# Reworking an Antibody Interface on a DUF433 Domain

The target is a DUF433 domain-containing protein from bacteria.

Target sequence: MIDRITANPRILGGKPIIRGTRLSVEFILDLLASDVTEEEILEDYSHLTKDDIHACLRYAARSCKNEIYVEFGSVAA

Starting antibody Fv, with heavy-chain residues prefixed H:, light-chain residues L:, and each chain numbered sequentially: VH: EVKLVESGGGLVKPGGSLKLSCTASGINIKHLLLSWVRQIPEKRLEWVASIDHSGFPEYPDSVKGRFTISRDNVRNILYLQMSSLRSEDTALYYCARSMDLRYWGQGTLVTVSS VL: DIVMTQAAFSNPVTLGTSASISCRSTKSVVNYNGKIYLYWYLQKPGQSPQLLIYQLSNRYSGVPDRFSSSGSGTDFTLRISRVEAEDVGVYYCAQSLNQETTFGGGTKLEIK

The predicted pose of the binder on its target:
């Protein structure tokens, strides 16, 4: 859920974090990209739920949603 | 195989300082939450420090201001800097993985005595 | 501080029978999302503590199903069915609500 993600300027310089933690969306995504499984994440950070990890993924997907692709010398179809 | 090995314990006089190390092998500590827990001789277990992946520490009031937890992710080592040591700090000191303390080292003995 | 209280000794048990170890907290260890931050550890003679049960009732990897735990927000019980010689040791309960862990004094399991 997107509402599981918040920002606090006192925590990690205001990076998006999971509510109630010091765990950033970026950190969770970096773990997943490094082949750390969801199960392994939940073992080391057992106060998290599967929904918290999925909220990180949804947050990132929504951040990509409004990007505009422009090529030099053309208009993308 | 994952191993956590503590070192640096010894005999120290009250008011003295000591730095403990926990060397990890078989796992990269970079992304882990790590803790120090001590066992007072005979029985009691007491949590004394934790440090998250970003280097943010937590301490109980009993050691706050006297102990400093730190991590060296390049060397894969967790540290506990102890200062202003008291006789009640005498204990076997373990490092442990995660907030749930899922895996413990074997401990290093600190004795504070005159 | 949340104080965890355990008796220092269990009643001695015969091998193959059941044992129960009680733990009481001075305050609830239930967080706002309903998770119960209650843990059980075993320290066998000459060894470091090992996790048995996390978050009230979840067995840690490799822990036999004869270990179980139940309880409310302040009163908790570890049950060991079919006690074996390898179960000898000291059992600690602990709580980690608000990321500040406190342990009970430990209960020594004795076998007749």
């Amino acid at each position: 859920m997107i509402d599981r993600i918040t920002a606090n300027p006192r925590i990690l310089g205001g990076k998006p974090i999971i509510r109630g933690t010091r765990l950033s969306v970026e950190f969770i995504l970096d773990l997943l990209a490094s082949d750390v499984t969801e199960e392994e994440i939940l073992e080391d950070y057992s106060h998290l739920t599967k929904d918290d990890i999925h909220a990180c993924l949804r947050y990132a997907a929504r951040s990509c949603k409004n990007e505009i692709y422009v090529e030099f010398g053309s208009v993308a179809a | 195989e994952v191993k956590l090995v503590e070192s640096g314990g010894g005999l120290v006089k009250p008011g003295g300082s000591l730095k403990l190390s926990c060397t990890a092998s078989g796992i990269n500590i970079k992304h882990l939450l790590l803790s120090w827990v001590r066992q007072i001789p005979e029985k009691r277990l007491e949590w004394v420090a934790s440090i998250d992946h970003s280097g943010f520490p937590e301490y109980p009031d009993s050691v706050k201001g006297r102990f400093t937890i730190s991590r060296d992710n390049v060397r894969n080592i967790l540290y506990l800097q102890m200062s202003s040591l008291r006789s009640e700090d005498t204990a076997l000191y373990y490092c442990a993985r995660s907030m749930d303390l899922r895996y413990w080292g074997q401990g290093t003995l600190v004795t504070v005595s005159s | 501080d949340i104080v965890m209280t355990q008796a220092a000794f269990s009643n001695p048990v015969t091998l193959g029978t059941s044992a129960s170890i009680s733990c009481r907290s001075t305050k609830s260890v239930v967080n706002y999302n309903g998770k119960i931050y209650l843990y059980w550890y075993l320290q066998k003679p000459g060894q470091s503590p090992q996790l048995l049960i996390y978050q009230l009732s979840n067995r840690y990897s490799g822990v036999p199903d004869r270990f179980s735990s139940s309880g409310s927000g302040t009163d908790f019980t570890l049950r060991i069915s079919r006690v074996e010689a390898e179960d000898v040791g000291v059992y600690y309960c602990a709580q980690s609500l608000n990321q500040e862990t406190t342990f009970g004094g430990g209960t020594k399991l004795e076998i007749k």

Every structure and every binding outcome below was computed from models, not measured, so each effect on binding is a prediction.

## Heavy-chain loops CDR-H3 and CDR-H2

The first round made the mutation H:S98N in CDR-H3. In the starting design, H:S98 sat against the target's D44. Here is the reading on H:S98N: probably a loss in affinity, so the starting design remained the template. The new asparagine did form hydrogen bonds, one to the backbone of D44 and one to Y45, but the whole pose shifted and H:H31 lost its contacts with F27, L31 and Y45. A likely reason is that the larger side chain fitted only by displacing its neighbors.

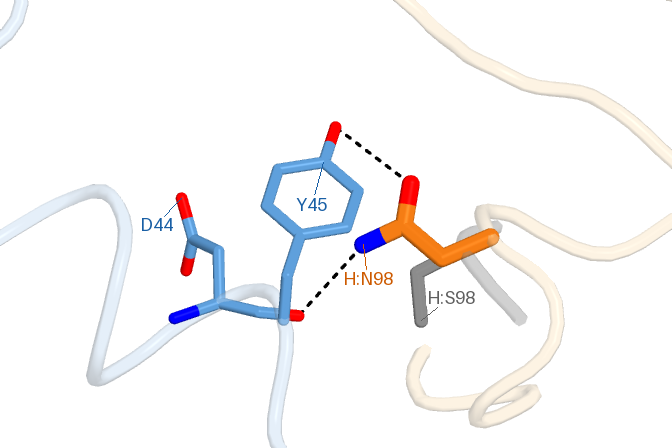
Close-up of H:S98N, with the old side chain gray, the new one orange and the target's D44 and Y45 blue. These views use one predicted model apiece and draw its polar contacts as dashes; the discussion ignores those that don't recur across predictions.

The next round moved to CDR-H2 with H:S54D. The serine had hydrogen-bonded to the target's R22. Under H:S54D, the predicted affinity moved upward, and the mutant became the template. H:D54 now formed a salt bridge with R22, probably the main benefit, since a negative charge suits an arginine better than a neutral hydroxyl does. Elsewhere, H:S98 gained a side-chain hydrogen bond to the backbone of E43, and the backbones of H:M99 and D44 became hydrogen-bonded.

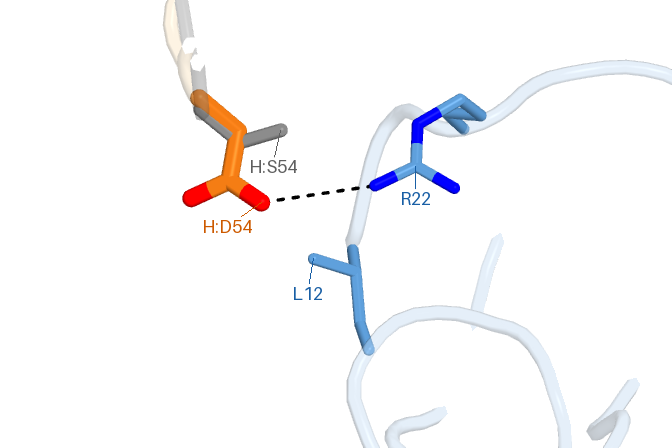
Close-up of H:S54D with the target's L12 and R22.

One residue earlier in the same loop, H:H53 packed against the target's F27. The mutation was H:H53M. This variant was predicted to bind the target far less tightly than the template, which was kept. Methionine actually touched more of the target, reaching F27, L31 and Y45, and its backbone hydrogen-bonded to Y45. Yet the salt bridges from H:D52 and H:D54 to R22 both disappeared. The extra greasy contact probably did not repay the lost charge pairing.

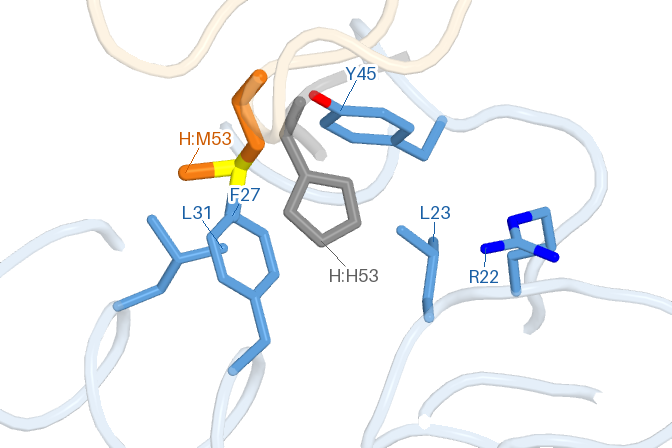
Close-up of H:H53M with the target's R22, L23, F27, L31 and Y45.

Back in CDR-H3, the mutation was H:M99Q. The methionine packed on the target's H47, while its backbone bonded to that of D44. The verdict on this change: predicted to be stabilizing for binding, and it was carried forward. H:Q99 kept both contacts and added side-chain hydrogen bonds to H47 and to the backbones of S46 and H47. Glutamine probably suited this spot because it is polar yet long enough to keep packing on the histidine.

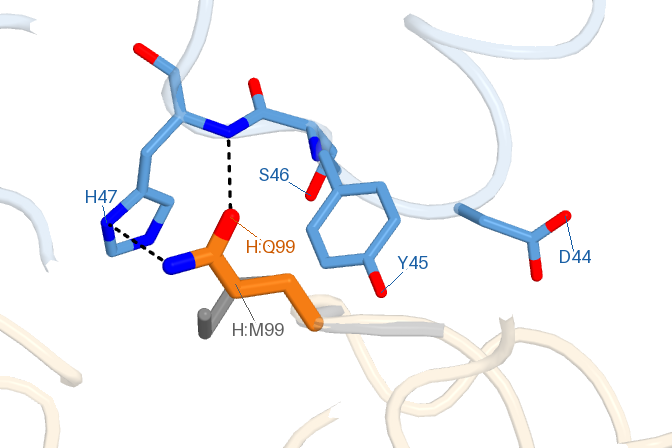
Close-up of H:M99Q with the target's D44, Y45, S46 and H47.

## CDR-L1 and its neighbor CDR-H3

The light chain came next, with L:Y37M in CDR-L1. L:Y37 packed on the target's H47. With L:Y37M introduced, the predicted affinity fell by a large margin, and the template stood. Methionine still packed on H47, so the direct contact does not explain the drop. The losses lay elsewhere: the salt bridge from H:D54 to R22, and the hydrogen bonds from H:Q99 to the backbones of S46 and H47.

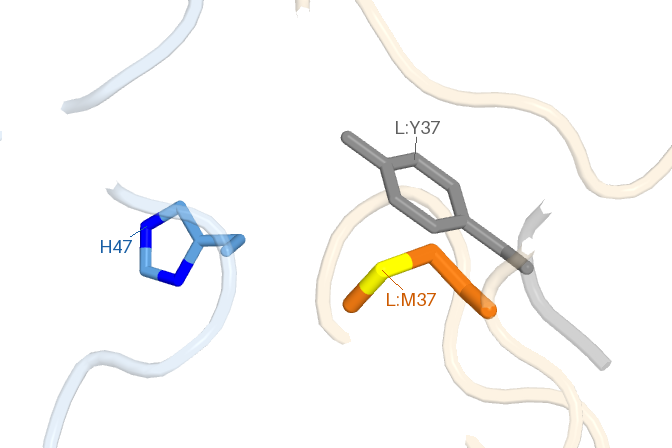
Close-up of L:Y37M with the target's H47.

H:S98 was then revisited with H:S98G. In the current template this serine's side chain hydrogen-bonded to the backbone of E43. The reading on H:S98G: probably a large loss in affinity, so the mutation was dropped. Glycine, having no side chain, could not make that bond and was left with only a marginal contact to D44. H:Q99 also lost its bonds to the backbones of S46 and H47, while new light-chain hydrogen bonds from L:K35 and L:Y37 did not make up the difference.

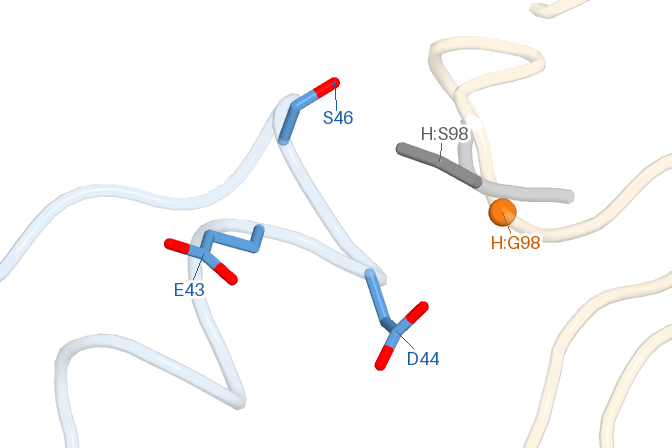
Close-up of H:S98G with the target's D44, E43 and S46.

The following round tried L:N31D, at a CDR-L1 position with no lasting contact to the target. Under L:N31D, the predicted affinity moved sharply downward, and the template was unchanged. The aspartate touched nothing on the target either. H:Q99 lost all its side-chain hydrogen bonds to S46 and H47, but the contacts do not show how a change at L:31 would cause that.

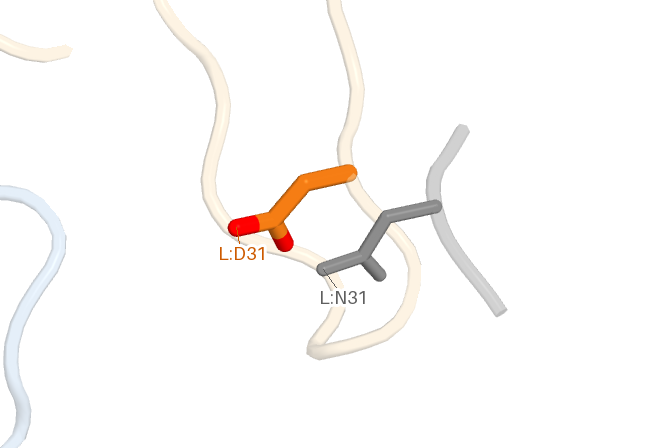
Close-up of L:N31D, where no target residue lies close enough to be drawn.

## Combined changes across both chains

Four mutations then arrived together: H:Q99K, H:Y103F, L:Y37L and L:Y39E. In the template, H:Q99 bonded to and packed on H47, H:Y103 hydrogen-bonded to the target's E43, L:Y37 packed on H47, and L:Y39 only grazed H47. The quadruple variant was predicted to bind far less tightly than the template and was set aside. Its modelled placement was too uncertain for new contacts to be read. One plausible contribution is that phenylalanine lacks the hydroxyl tyrosine could offer E43, but the round cannot separate the four effects.

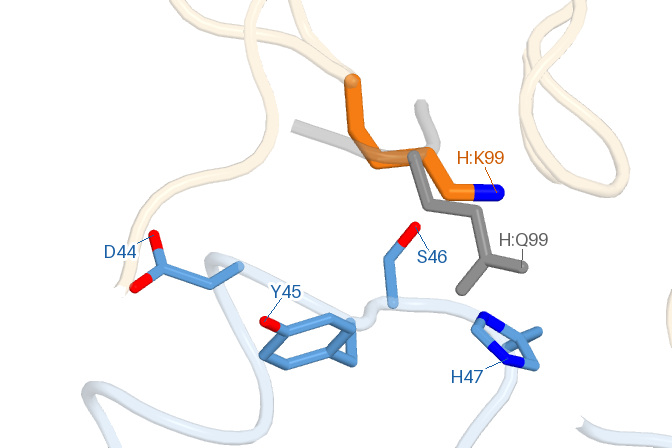
Close-up of H:Q99K with the target's D44, Y45, S46 and H47.

Another set of four followed: H:L33V, H:D100L, H:R102H and L:Y39R. H:L33 packed on the target's Y45, H:D100 hydrogen-bonded to S46 through both backbone and side chain, and H:R102 formed a salt bridge with E43. The verdict on the set: predicted to be strongly destabilizing, with the template retained. H:V33 still packed on Y45, and L:R39 gained a hydrogen bond to S46. However, H:L100 and H:H102 kept only packing contacts. Swapping a charged aspartate for leucine probably cost polar bonding at S46, though the loss cannot be assigned to any one mutation.

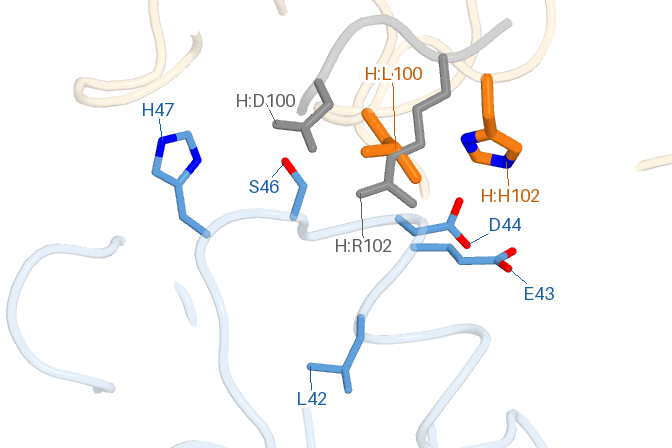
Close-up of H:D100L and H:R102H with the target's L42, E43, D44, S46 and H47.

The next set was H:F56Y, H:Q99M, L:Y37F and L:Y60F. H:F56 packed on the target's R22, H:Q99 and L:Y37 engaged H47, and L:Y60 hydrogen-bonded to E43. With these four introduced, the predicted affinity fell, and the template held. H:Y56 and L:F37 kept their packing. H:M99 lost the side-chain hydrogen bonds of glutamine, and L:F60 lost touch with the target. The missing polar groups probably mattered, but their shares remain unknown.

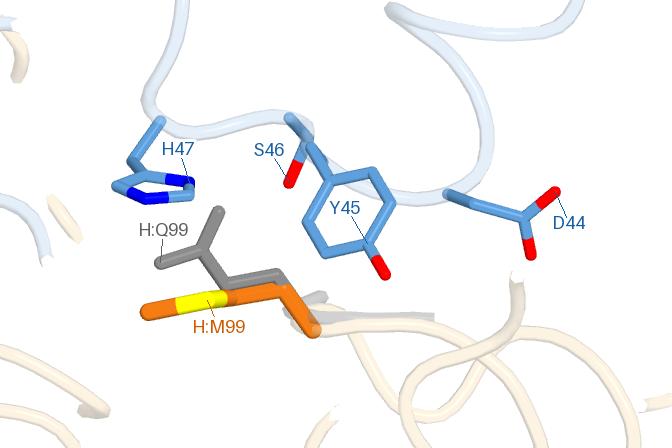
Close-up of H:Q99M with the target's D44, Y45, S46 and H47.

Then came H:S98Q, H:Y103G, L:Y32R and L:Y60F. H:S98 bonded to the backbone of E43, H:Y103 and L:Y60 both hydrogen-bonded to E43 itself, and L:Y32 lay at the edge of R19. The reading on this set: probably a large loss in affinity, so none of it was adopted. No reliable pose emerged to show new contacts. Two tyrosine hydroxyls near E43 were removed at once, which may have contributed.

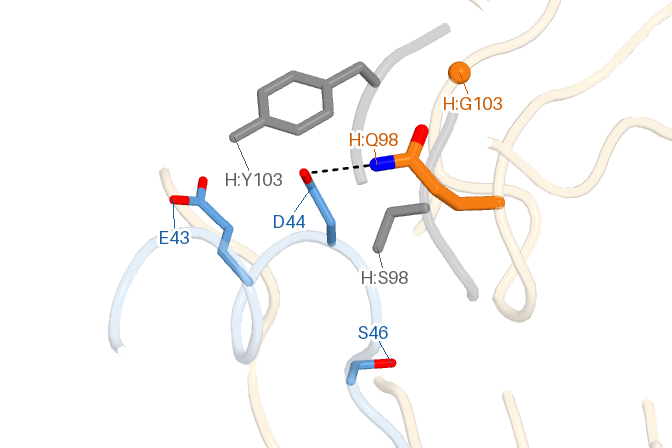
Close-up of H:S98Q and H:Y103G with the target's E43, D44 and S46.

## CDR-H2, CDR-L3 and CDR-H1

H:H53, still packed on the target's F27, was tested again with H:H53I. Under H:H53I, the predicted affinity moved far downward, and the template persisted. The model gave no trustworthy placement for the isoleucine. Histidine's aromatic, polar ring may suit this spot better than an aliphatic chain, an inference that also fits the methionine result.

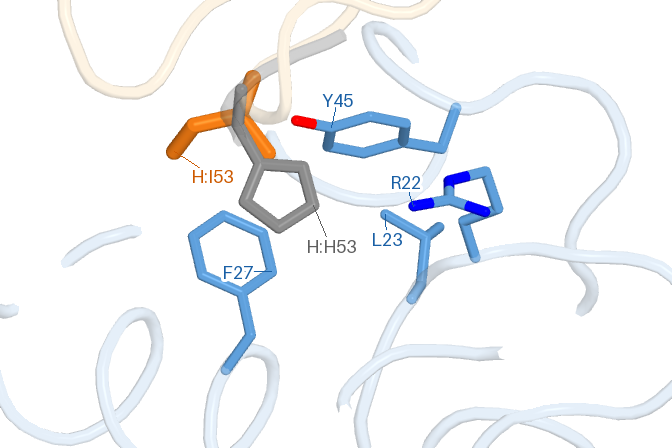
Close-up of H:H53I with the target's R22, L23, F27 and Y45.

The next round combined H:L33Y, L:Y37M, L:S96N and L:Q99L. H:L33 packed on the target's Y45, L:Y37 packed on H47, L:S96 hydrogen-bonded to H47, and L:Q99 scarcely met G20 and H47. This variant was predicted to bind more tightly than the template and replaced it. H:Y33 and L:M37 kept their packing, L:N96 bonded to H47 through both backbone and side chain, and L:L99 now packed on H47. A fuller set of contacts around H47 probably helped, but credit belongs to the combination. L:Y37M had looked harmful alone, so its effect seems to depend on its surroundings.

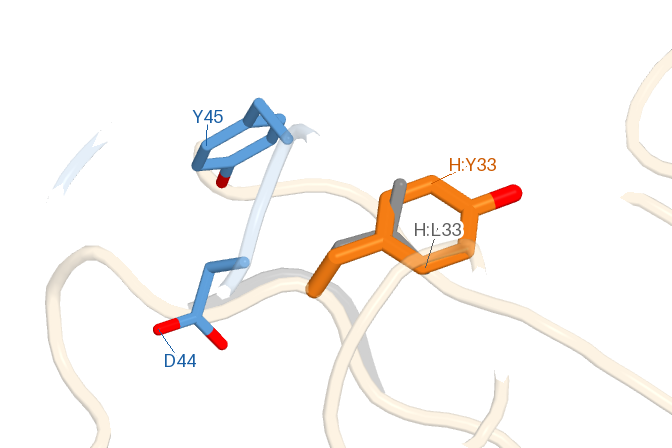
Close-up of H:L33Y with the target's D44 and Y45.

Four more mutations were tried on this template: H:S98G, H:Q99S, H:L101A and L:E100R. H:S98 held the backbone of E43, and H:Q99 packed on Y45 and H47 while bonding to the backbones of S46 and H47. H:L101 and L:E100 had no lasting target contact. The verdict: predicted to be destabilizing, and the template stayed. H:G98 kept only a faint contact with D44. H:S99 still hydrogen-bonded to H47 and the backbone of S46 but lost the packing, probably because serine is shorter.

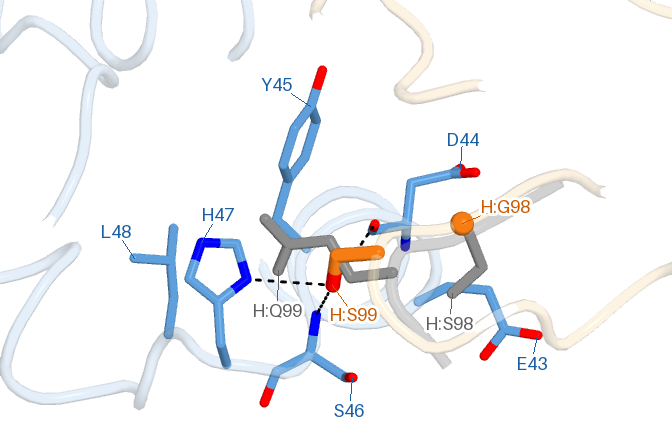
Close-up of H:Q99S and H:S98G with the target's E43, D44, Y45, S46, H47 and L48.

In CDR-H1, H:L32 packed on the target's D44, and the mutation was H:L32Y. With H:L32Y introduced, the predicted affinity fell heavily, and the template was kept. Tyrosine still packed on D44, but H:H31 left F27, H:S98 lost its bond to the backbone of E43, and H:Q99 stopped packing on H47. The bulkier ring probably disturbed its neighbors.

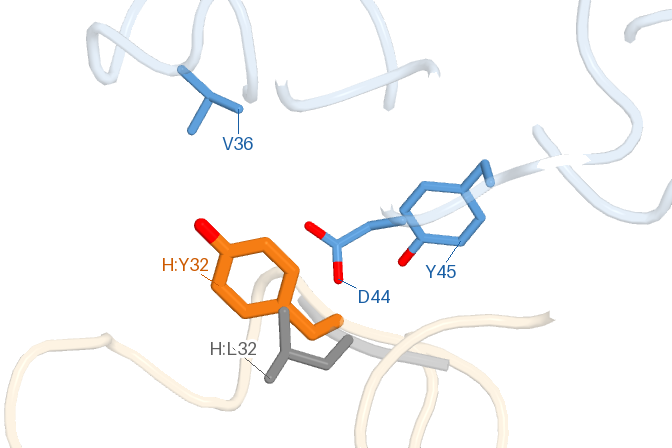
Close-up of H:L32Y with the target's V36, D44 and Y45.

The best design overall was therefore the one carrying H:L33Y, H:S54D, H:M99Q, L:Y37M, L:S96N and L:Q99L, predicted to bind far more tightly than the starting antibody.

Final design: VH: EVKLVESGGGLVKPGGSLKLSCTASGINIKHLYLSWVRQIPEKRLEWVASIDHDGFPEYPDSVKGRFTISRDNVRNILYLQMSSLRSEDTALYYCARSQDLRYWGQGTLVTVSS VL: DIVMTQAAFSNPVTLGTSASISCRSTKSVVNYNGKIMLYWYLQKPGQSPQLLIYQLSNRYSGVPDRFSSSGSGTDFTLRISRVEAEDVGVYYCAQNLNLETTFGGGTKLEIK

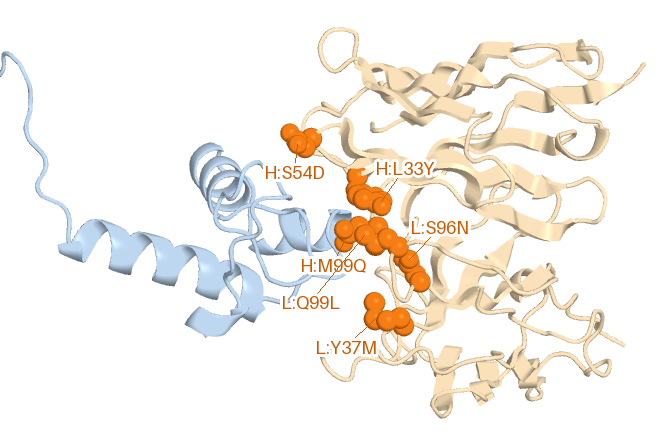
The whole final complex, with the target pale blue, the binder pale orange and the side chains that differ from the start shown as orange spheres.

## What this target wants from a binder

The predictions favor negative charge facing the target's R22, supplied by H:D52 and H:D54. Beside them, H:53 favors histidine against F27; methionine and isoleucine both fared far worse.

In CDR-H3, H:98 favors a small polar serine. Asparagine and glycine each lost ground alone, and glutamine did so in a combination. H:99 favors glutamine, long enough to pack on H47 and polar enough to bond around it; lysine, methionine and serine appeared only in losing combinations. H:D100 at S46, and H:R102, H:Y103 and L:Y60 at E43, look worth keeping polar, though they too were changed only in company.

Around H47, the light chain seems to want packing from L:37 and L:99 and a hydrogen-bonding side chain at L:96, with the caution that methionine at L:37 was favored only alongside other changes. At H:32, leucine is preferred to tyrosine, while tyrosine at H:33 was accepted as part of a winning set.

What to avoid is trading polar or charged contacts for greasy ones, and assuming that a residue without target contacts, such as L:N31, is free to change.